# A nanobody against a Cellvibrionaceae monooxygenase family protein

The starting design is a 125-residue nanobody that rests mainly through its CDR3 loop on helices, a loop and a strand of its target, an antibiotic biosynthesis monooxygenase family protein from Cellvibrionaceae. All structures and outcomes here are computed, not measured.

Starting design: QVQLVESGGGSVQAGGSLRLSCAASGNTDRLYKMGWFRQGPGKEREGVASIEISSGTTYYTDSVKGRFTISQDNAKNTIYLQMNSLKPEDTAMYFCAGIRPYVNNYLSKIFFKYWGRGTQVTVSS

Target: MIHVLIERELADGMVSTYEQLLKGALRRSFVVSGFIAGEAYSDIDNPHKRILWCKWRSLEDWQRWFHSEERDSLLRQMRPMLIGNEKITVLEH

This is the structural model for those sequences.
Amino acid sequence: MIHVLIERELADGMVSTYEQLLKGALRRSFVVSGFIAGEAYSDIDNPHKRILWCKWRSLEDWQRWFHSEERDSLLRQMRPMLIGNEKITVLEH
Amino acid sequence: QVQLVESGGGSVQAGGSLRLSCAASGNTDRLYKMGWFRQGPGKEREGVASIEISSGTTYYTDSVKGRFTISQDNAKNTIYLQMNSLKPEDTAMYFCAGIRPYVNNYLSKIFFKYWGRGTQVTVSS
């Protein structure tokens, strides 16, 4: 069982577009093998800083998703909404 | 699929230099980063240096800064690791690695998908 924290910074004017894209992606994630849960947060002091917390059954399940064509396509749509690249922290209990 | 092949390993005395090469073949057009990892006896595989292919941006682990230089030749789909002022603690199997997803994590092995078989570097005192 692992937790994945994903930090993203949103470009100006992209909050609604990002939130719609992410909501659809999280809804579709329930059919991804090993995905358990995901929740999105914003930093109180910097509302353009977003944190996605995900729970996965295993590191291997998450790595398969991370390298998948489905994720690659999602991140290509998302990249114009972001400043820089996402930072990912993978945690185990 | 991407295949990675390392070369240039060998034995050298402390203070010496070696240059490693890693040639990438296959579906290389979407590689985001390549890098070098190493695994010493009884140790975990650790990141050494990485390079973002499109921008040329480099990152180094602290213990090799100023001594090692990562570079690329995009026409040959090849990266290099110039290792100067080698120390016995640099003795390890050196692995080339590659990643397609864009991410700010520069040296963490869990994000890399493509791996070479490794080339041995031995530094004697």

Numbering runs sequentially along each chain, without an antibody scheme. Binder residues I99, P101, V103 and F111 gather around target F66, while I110 and K113 lie against target V90 and H67 respectively. Binder Y102, N104 and N105 form hydrogen bonds to target R79 and the backbone between N85 and I88. From CDR1, R30 makes a salt bridge with target D72, and Y32 hydrogen-bonds to target N85.

Each design alters the running best, initially this nanobody, and its changes carry forward only if it takes over that role.

## P to K at position 101, I to Q at position 110

What happens when two nonpolar CDR3 residues become polar? The calculation strongly disfavors the pair. P101 had rested on target F66 and H67, and I110 on target V90, but the new design cannot be placed reliably. Lost hydrophobic contact is a plausible cause, at either position.

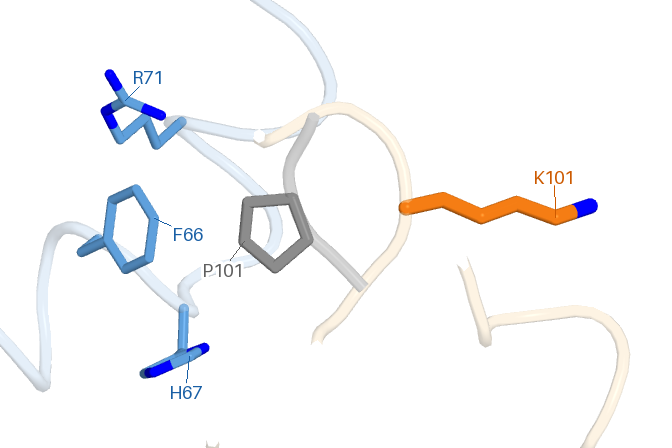
P to K at position 101, overlaid on the earlier pose, with the old side chain gray, the new one orange and target F66, H67 and R71 blue. Throughout, dashed lines are the polar contacts of just the one model drawn; the text follows the consensus of the predictions, so the two can differ.

## Y to S at position 32

How does a small serine fare in place of this CDR1 tyrosine? It is predicted to improve binding greatly, and the design becomes the running best. The hydrogen bond to target N85 disappears, and serine makes no lasting contact. The contacts do not explain the gain, though the ring may have crowded this edge of the site.

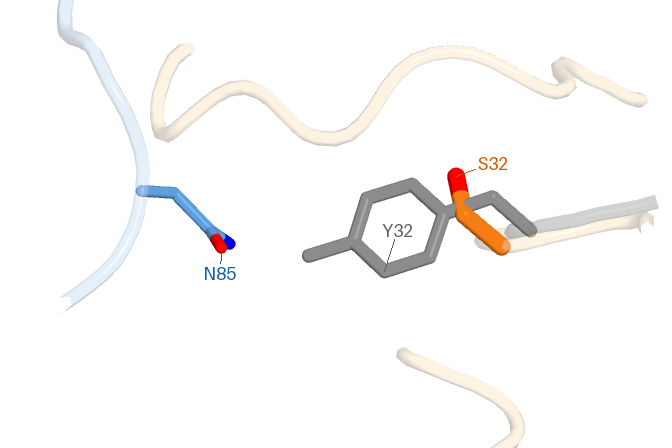
Y to S at position 32, beside target N85.

## F to Y at position 111, F to D at position 112

What do a hydroxyl and a negative charge do late in CDR3? Together they are predicted to destabilize the complex severely. F111 had nestled among target W62, F66, I88 and V90, while F112 only grazed target H67. No dependable binding arrangement emerges. Burying a hydroxyl may be costly, or aspartate may unsettle the loop.

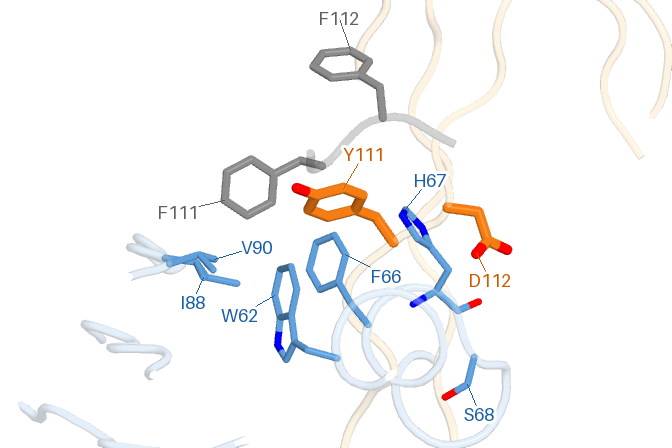
F to Y at position 111 and F to D at position 112, overlaid on the earlier pose near target W62, F66 and H67.

## N to R at position 104, F to W at position 111

Do larger side chains suit these two contact points? This design is predicted to impair binding sharply, and its placement is uncertain. N104 had hydrogen-bonded to the backbone of target N85 and E86, and F111 had occupied the hydrophobic patch around target F66. Either replacement could be too bulky.

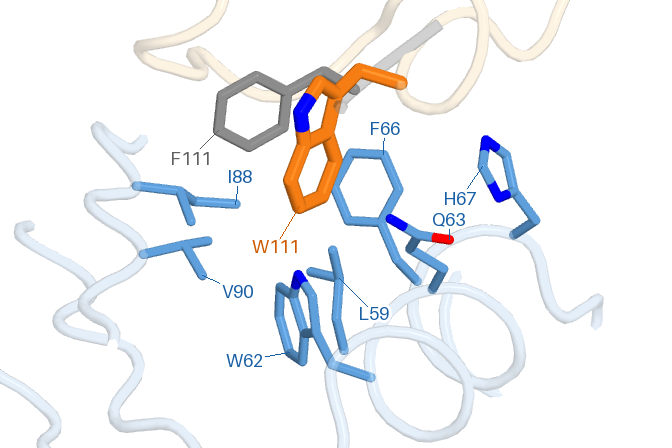
F to W at position 111, among target W62, F66, I88 and V90.

## V to S at position 103, K to A at position 113

What comes of making valine polar and trimming lysine? The combination is disfavored by the calculation. V103 had leaned on target F66 and I88, whereas S103 makes a backbone hydrogen bond to target N85. A113 still meets target H67, but binder N104 stops resting against target N85. The new bond seemingly does not repay the lost packing.

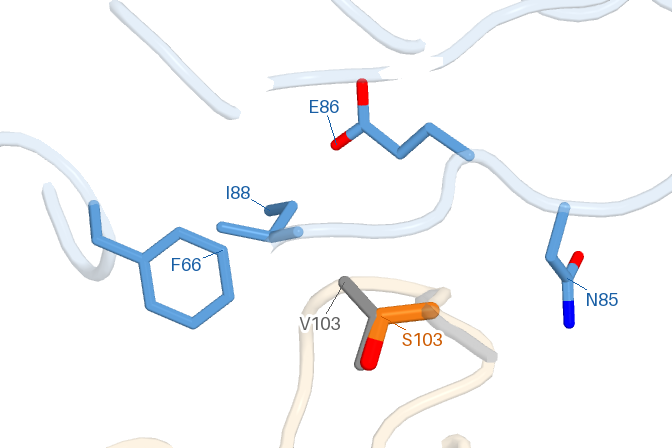
V to S at position 103, near target F66, N85 and I88.

## P to G at position 101, N to Q at position 104

How does CDR3 respond to a freer backbone and a longer amide? The complex is predicted to be much less stable. Q104 keeps the contacts of asparagine, but G101 loses proline's hold on target F66, and neighboring hydrogen bonds rearrange. That points toward glycine, although this design cannot separate the changes.

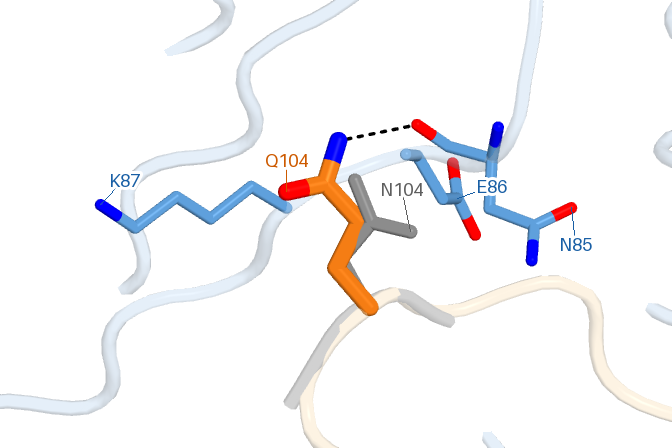
N to Q at position 104, beside target N85, E86 and K87.

## E to Y at position 52, Y to Q at position 102

What if CDR2 gains a tyrosine while CDR3 gives one up? The calculation heavily disfavors the exchange. Position 52 only brushes target N85 before and after. Y102 had lain against target R79 and N85, and Q102 instead hydrogen-bonds to R79. A broad ring may serve better here, though Y52 could share the blame.

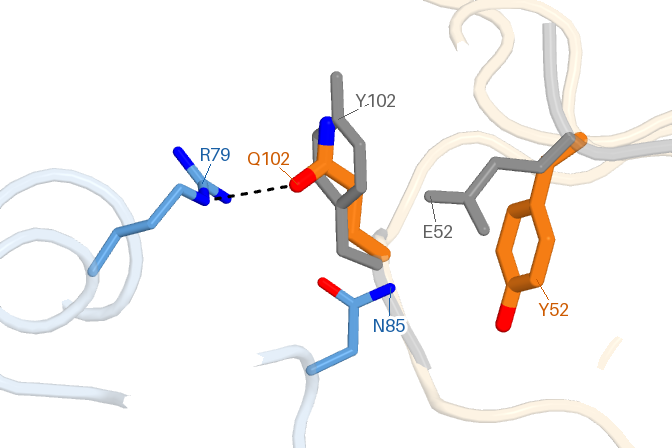
Y to Q at position 102 and E to Y at position 52, with target R79 and N85.

## P to S at position 101, I to L at position 110

How does serine fare alongside a differently branched hydrophobic residue? Predicted binding is greatly impaired. S101 still touches target F66, while the side chain at 110 shifts from target V90 to L59. Binder N104 gains a hydrogen bond to target N85 but no longer nestles against N85 or K87, suggesting that the loop sits differently.

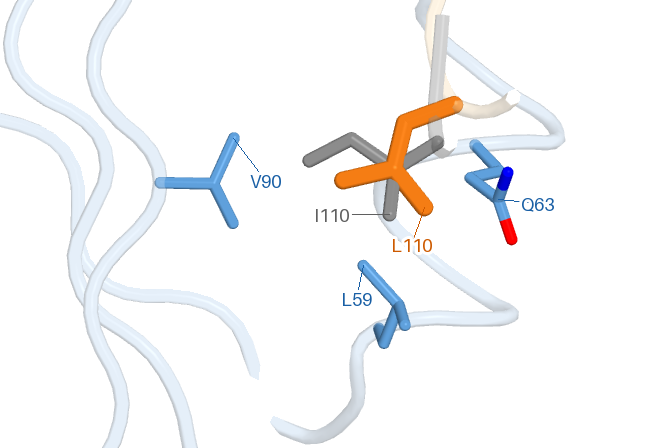
I to L at position 110, near target L59, Q63 and V90.

## P to S at position 101

What does that serine do alone? It is predicted to destabilize the complex, though less than the pair did. Contact with target F66 survives, but hydrogen bonds shift, and binder F111 loses its backbone bond to target H67. Proline probably helps by restraining the loop, and leucine at 110 appears to have added its own cost.

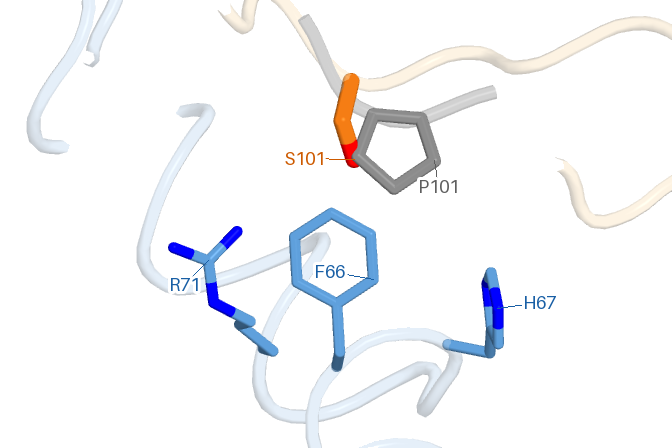
P to S at position 101, near target F66, H67 and R71.

## I to T at position 99, F to V at position 111

What follows from shrinking two residues that face target F66? The calculation favors this design, which becomes the running best. T99 leaves F66 and just skims target H67. V111 keeps F66 but gives up target W62, I88 and V90. Meanwhile, binder P101 gains contact with target H67, and Y102 pairs its backbone with that of target E86. Smaller side chains may let the loop settle better, but neither change can be credited alone.

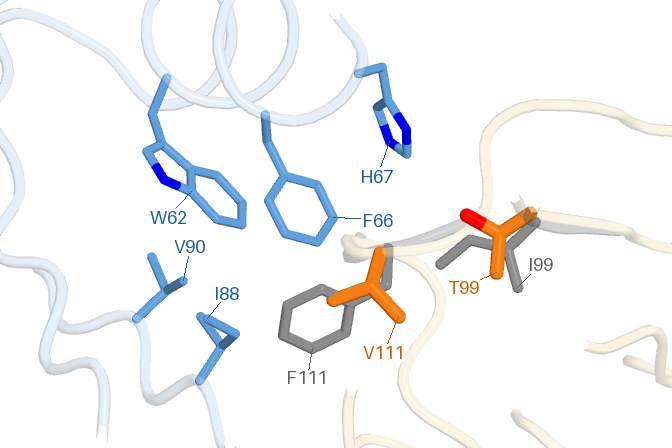
F to V at position 111 and I to T at position 99, with target W62, F66, H67, I88 and V90.

## N to Q at position 105

Does one extra methylene matter here? It is predicted to impair binding severely. N105 had touched target I88 and hydrogen-bonded to its backbone, and with glutamine the binder finds no convincing position. The longer side chain may not fit beside the strand.

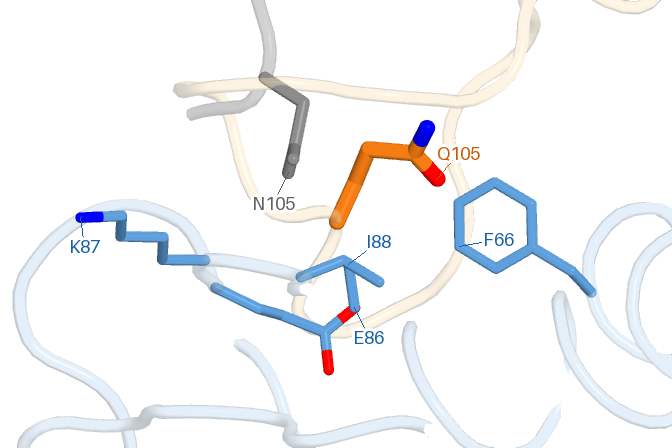
N to Q at position 105, overlaid on the earlier pose near target E86, K87 and I88.

## K to G at position 33, N to H at position 104

What about glycine in CDR1 with histidine in CDR3? The pair is predicted to stabilize the complex, giving a new running best. Position 33 has no persistent target contact either way, and H104 preserves the backbone pairing with target E86 and the contact with K87. Binder V103 trades its contact with target I88 for a backbone bond to N85, while Y102 and N105 lose their bonds to the target backbone. These shifts leave the gain unexplained.

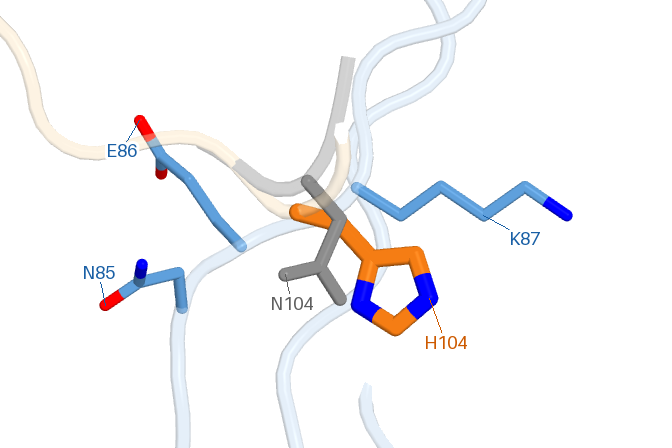
N to H at position 104, beside target N85, E86 and K87.

## E to T at position 52

How does a shorter, neutral residue do in CDR2? The change is disfavored by the calculation. In the running best, E52 now hydrogen-bonds to target N85. Threonine keeps no regular contact, probably because it cannot reach.

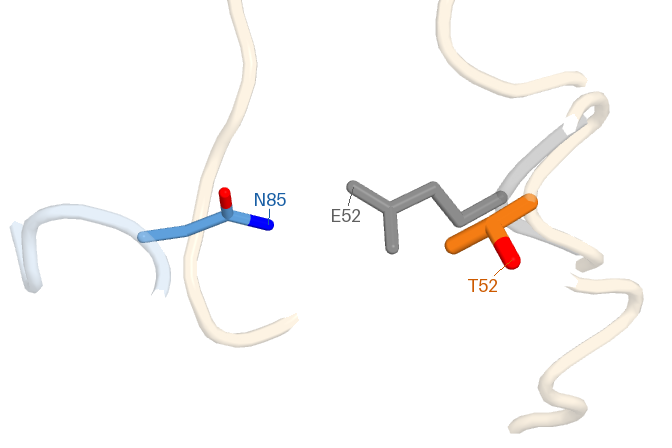
E to T at position 52, near target N85.

## K to A at position 113

What happens when this lysine alone is trimmed? A large destabilization is predicted. K113 had lain against target H67, and the alanine design has no trustworthy placement. Lysine's long chain may brace this end of CDR3. Alanine still reached H67 in the earlier paired design, so the size of the penalty seems to depend on its surroundings.

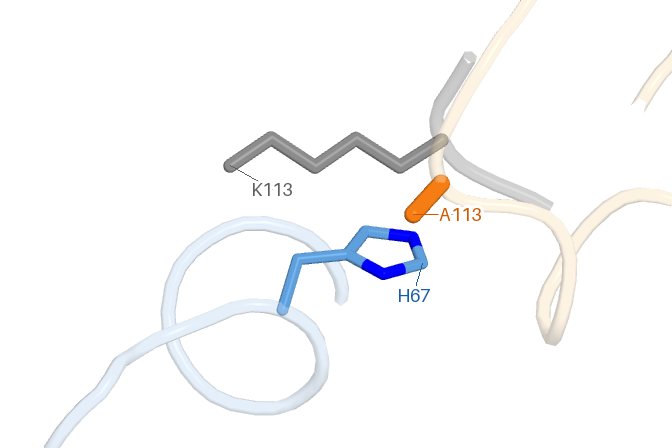
K to A at position 113, beside target H67.

## Y to R at position 102, V to S at position 103

Do arginine and serine suit the middle of this contact stretch? They are predicted to impair binding greatly. R102 touches target R79 and N85, but brings its positive charge close to that of R79. S103 retains the backbone bond to N85, while binder H104 loses its pairing with target E86 and V111 leaves target F66. Repulsion is a likely contributor, though serine may also matter.

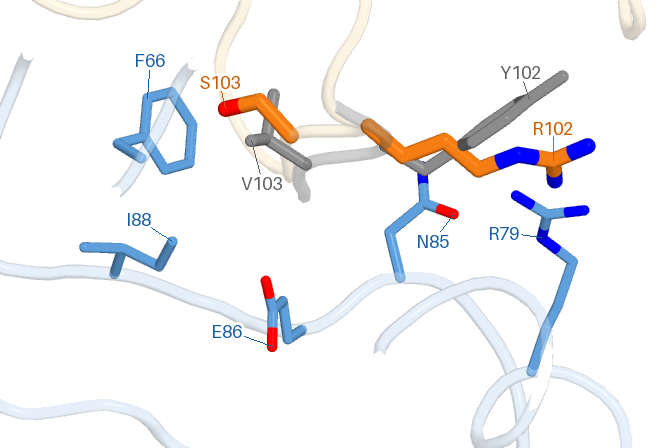
Y to R at position 102 and V to S at position 103, with target F66, R79, N85 and E86.

## F to M at position 112

What does a flexible chain do in place of this peripheral ring? The calculation disfavors it. Both residues merely graze target H67, and binder I110 and V111 even gain contacts with target W62 and H67 respectively. The contacts do not account for the loss; phenylalanine may support the nanobody's own loop.

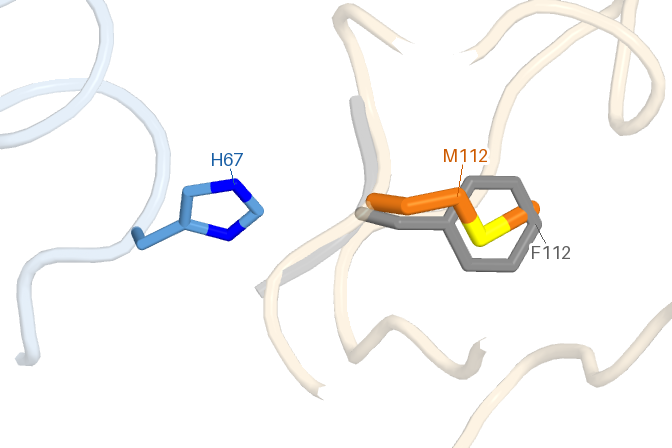
F to M at position 112, near target H67.

## Y to L at position 102

How does leucine compare with tyrosine here? It is predicted to impair binding, even though L102 keeps contact with target R79 and adds N85. An aromatic face can interact favorably with arginine's charged group, which may be what leucine lacks.

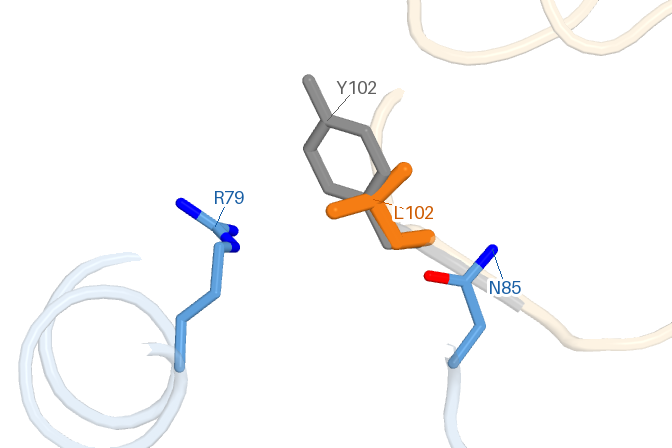
Y to L at position 102, beside target R79 and N85.

## The final design

The overall best carries Y to S at position 32, K to G at position 33, I to T at position 99, N to H at position 104 and F to V at position 111. It is predicted to bind far better than the starting design, and its interface is modelled with confidence.

Final design: QVQLVESGGGSVQAGGSLRLSCAASGNTDRLSGMGWFRQGPGKEREGVASIEISSGTTYYTDSVKGRFTISQDNAKNTIYLQMNSLKPEDTAMYFCAGTRPYVHNYLSKIVFKYWGRGTQVTVSS

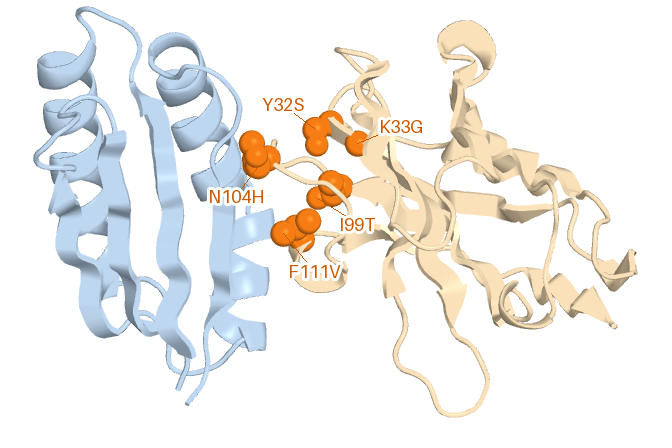
The final complex, with the target pale blue, the binder pale orange and side chains that differ from the start as orange spheres.

## What this target wants from a binder

The predictions favor a CDR3 that spans from target F66 and H67 to the stretch from N85 to V90. Single changes support a rigid proline at binder position 101 over target F66 and H67, an aromatic tyrosine at 102 against target R79, and a long lysine at 113 along target H67. They also support a short asparagine at 105, phenylalanine at 112, and a glutamate at 52 that reaches target N85. At 32, small serine is much preferred to tyrosine.

Paired changes suggest, less firmly, keeping valine at 103 and isoleucine at 110, with compact threonine at 99 and valine at 111. Histidine at 104, favored together with glycine at 33, maintains the backbone pairing with target E86. The final model also has salt bridges from binder R30 to target E69 and D72, and from binder R100 to E69, though no design tests them.

The calculations argue against loosening the loop at 101 or lengthening 105, and probably against placing positive charge beside target R79 or a larger ring at 111. Extra contacts alone are a poor guide, since several disfavored designs gain some and favored ones give some up.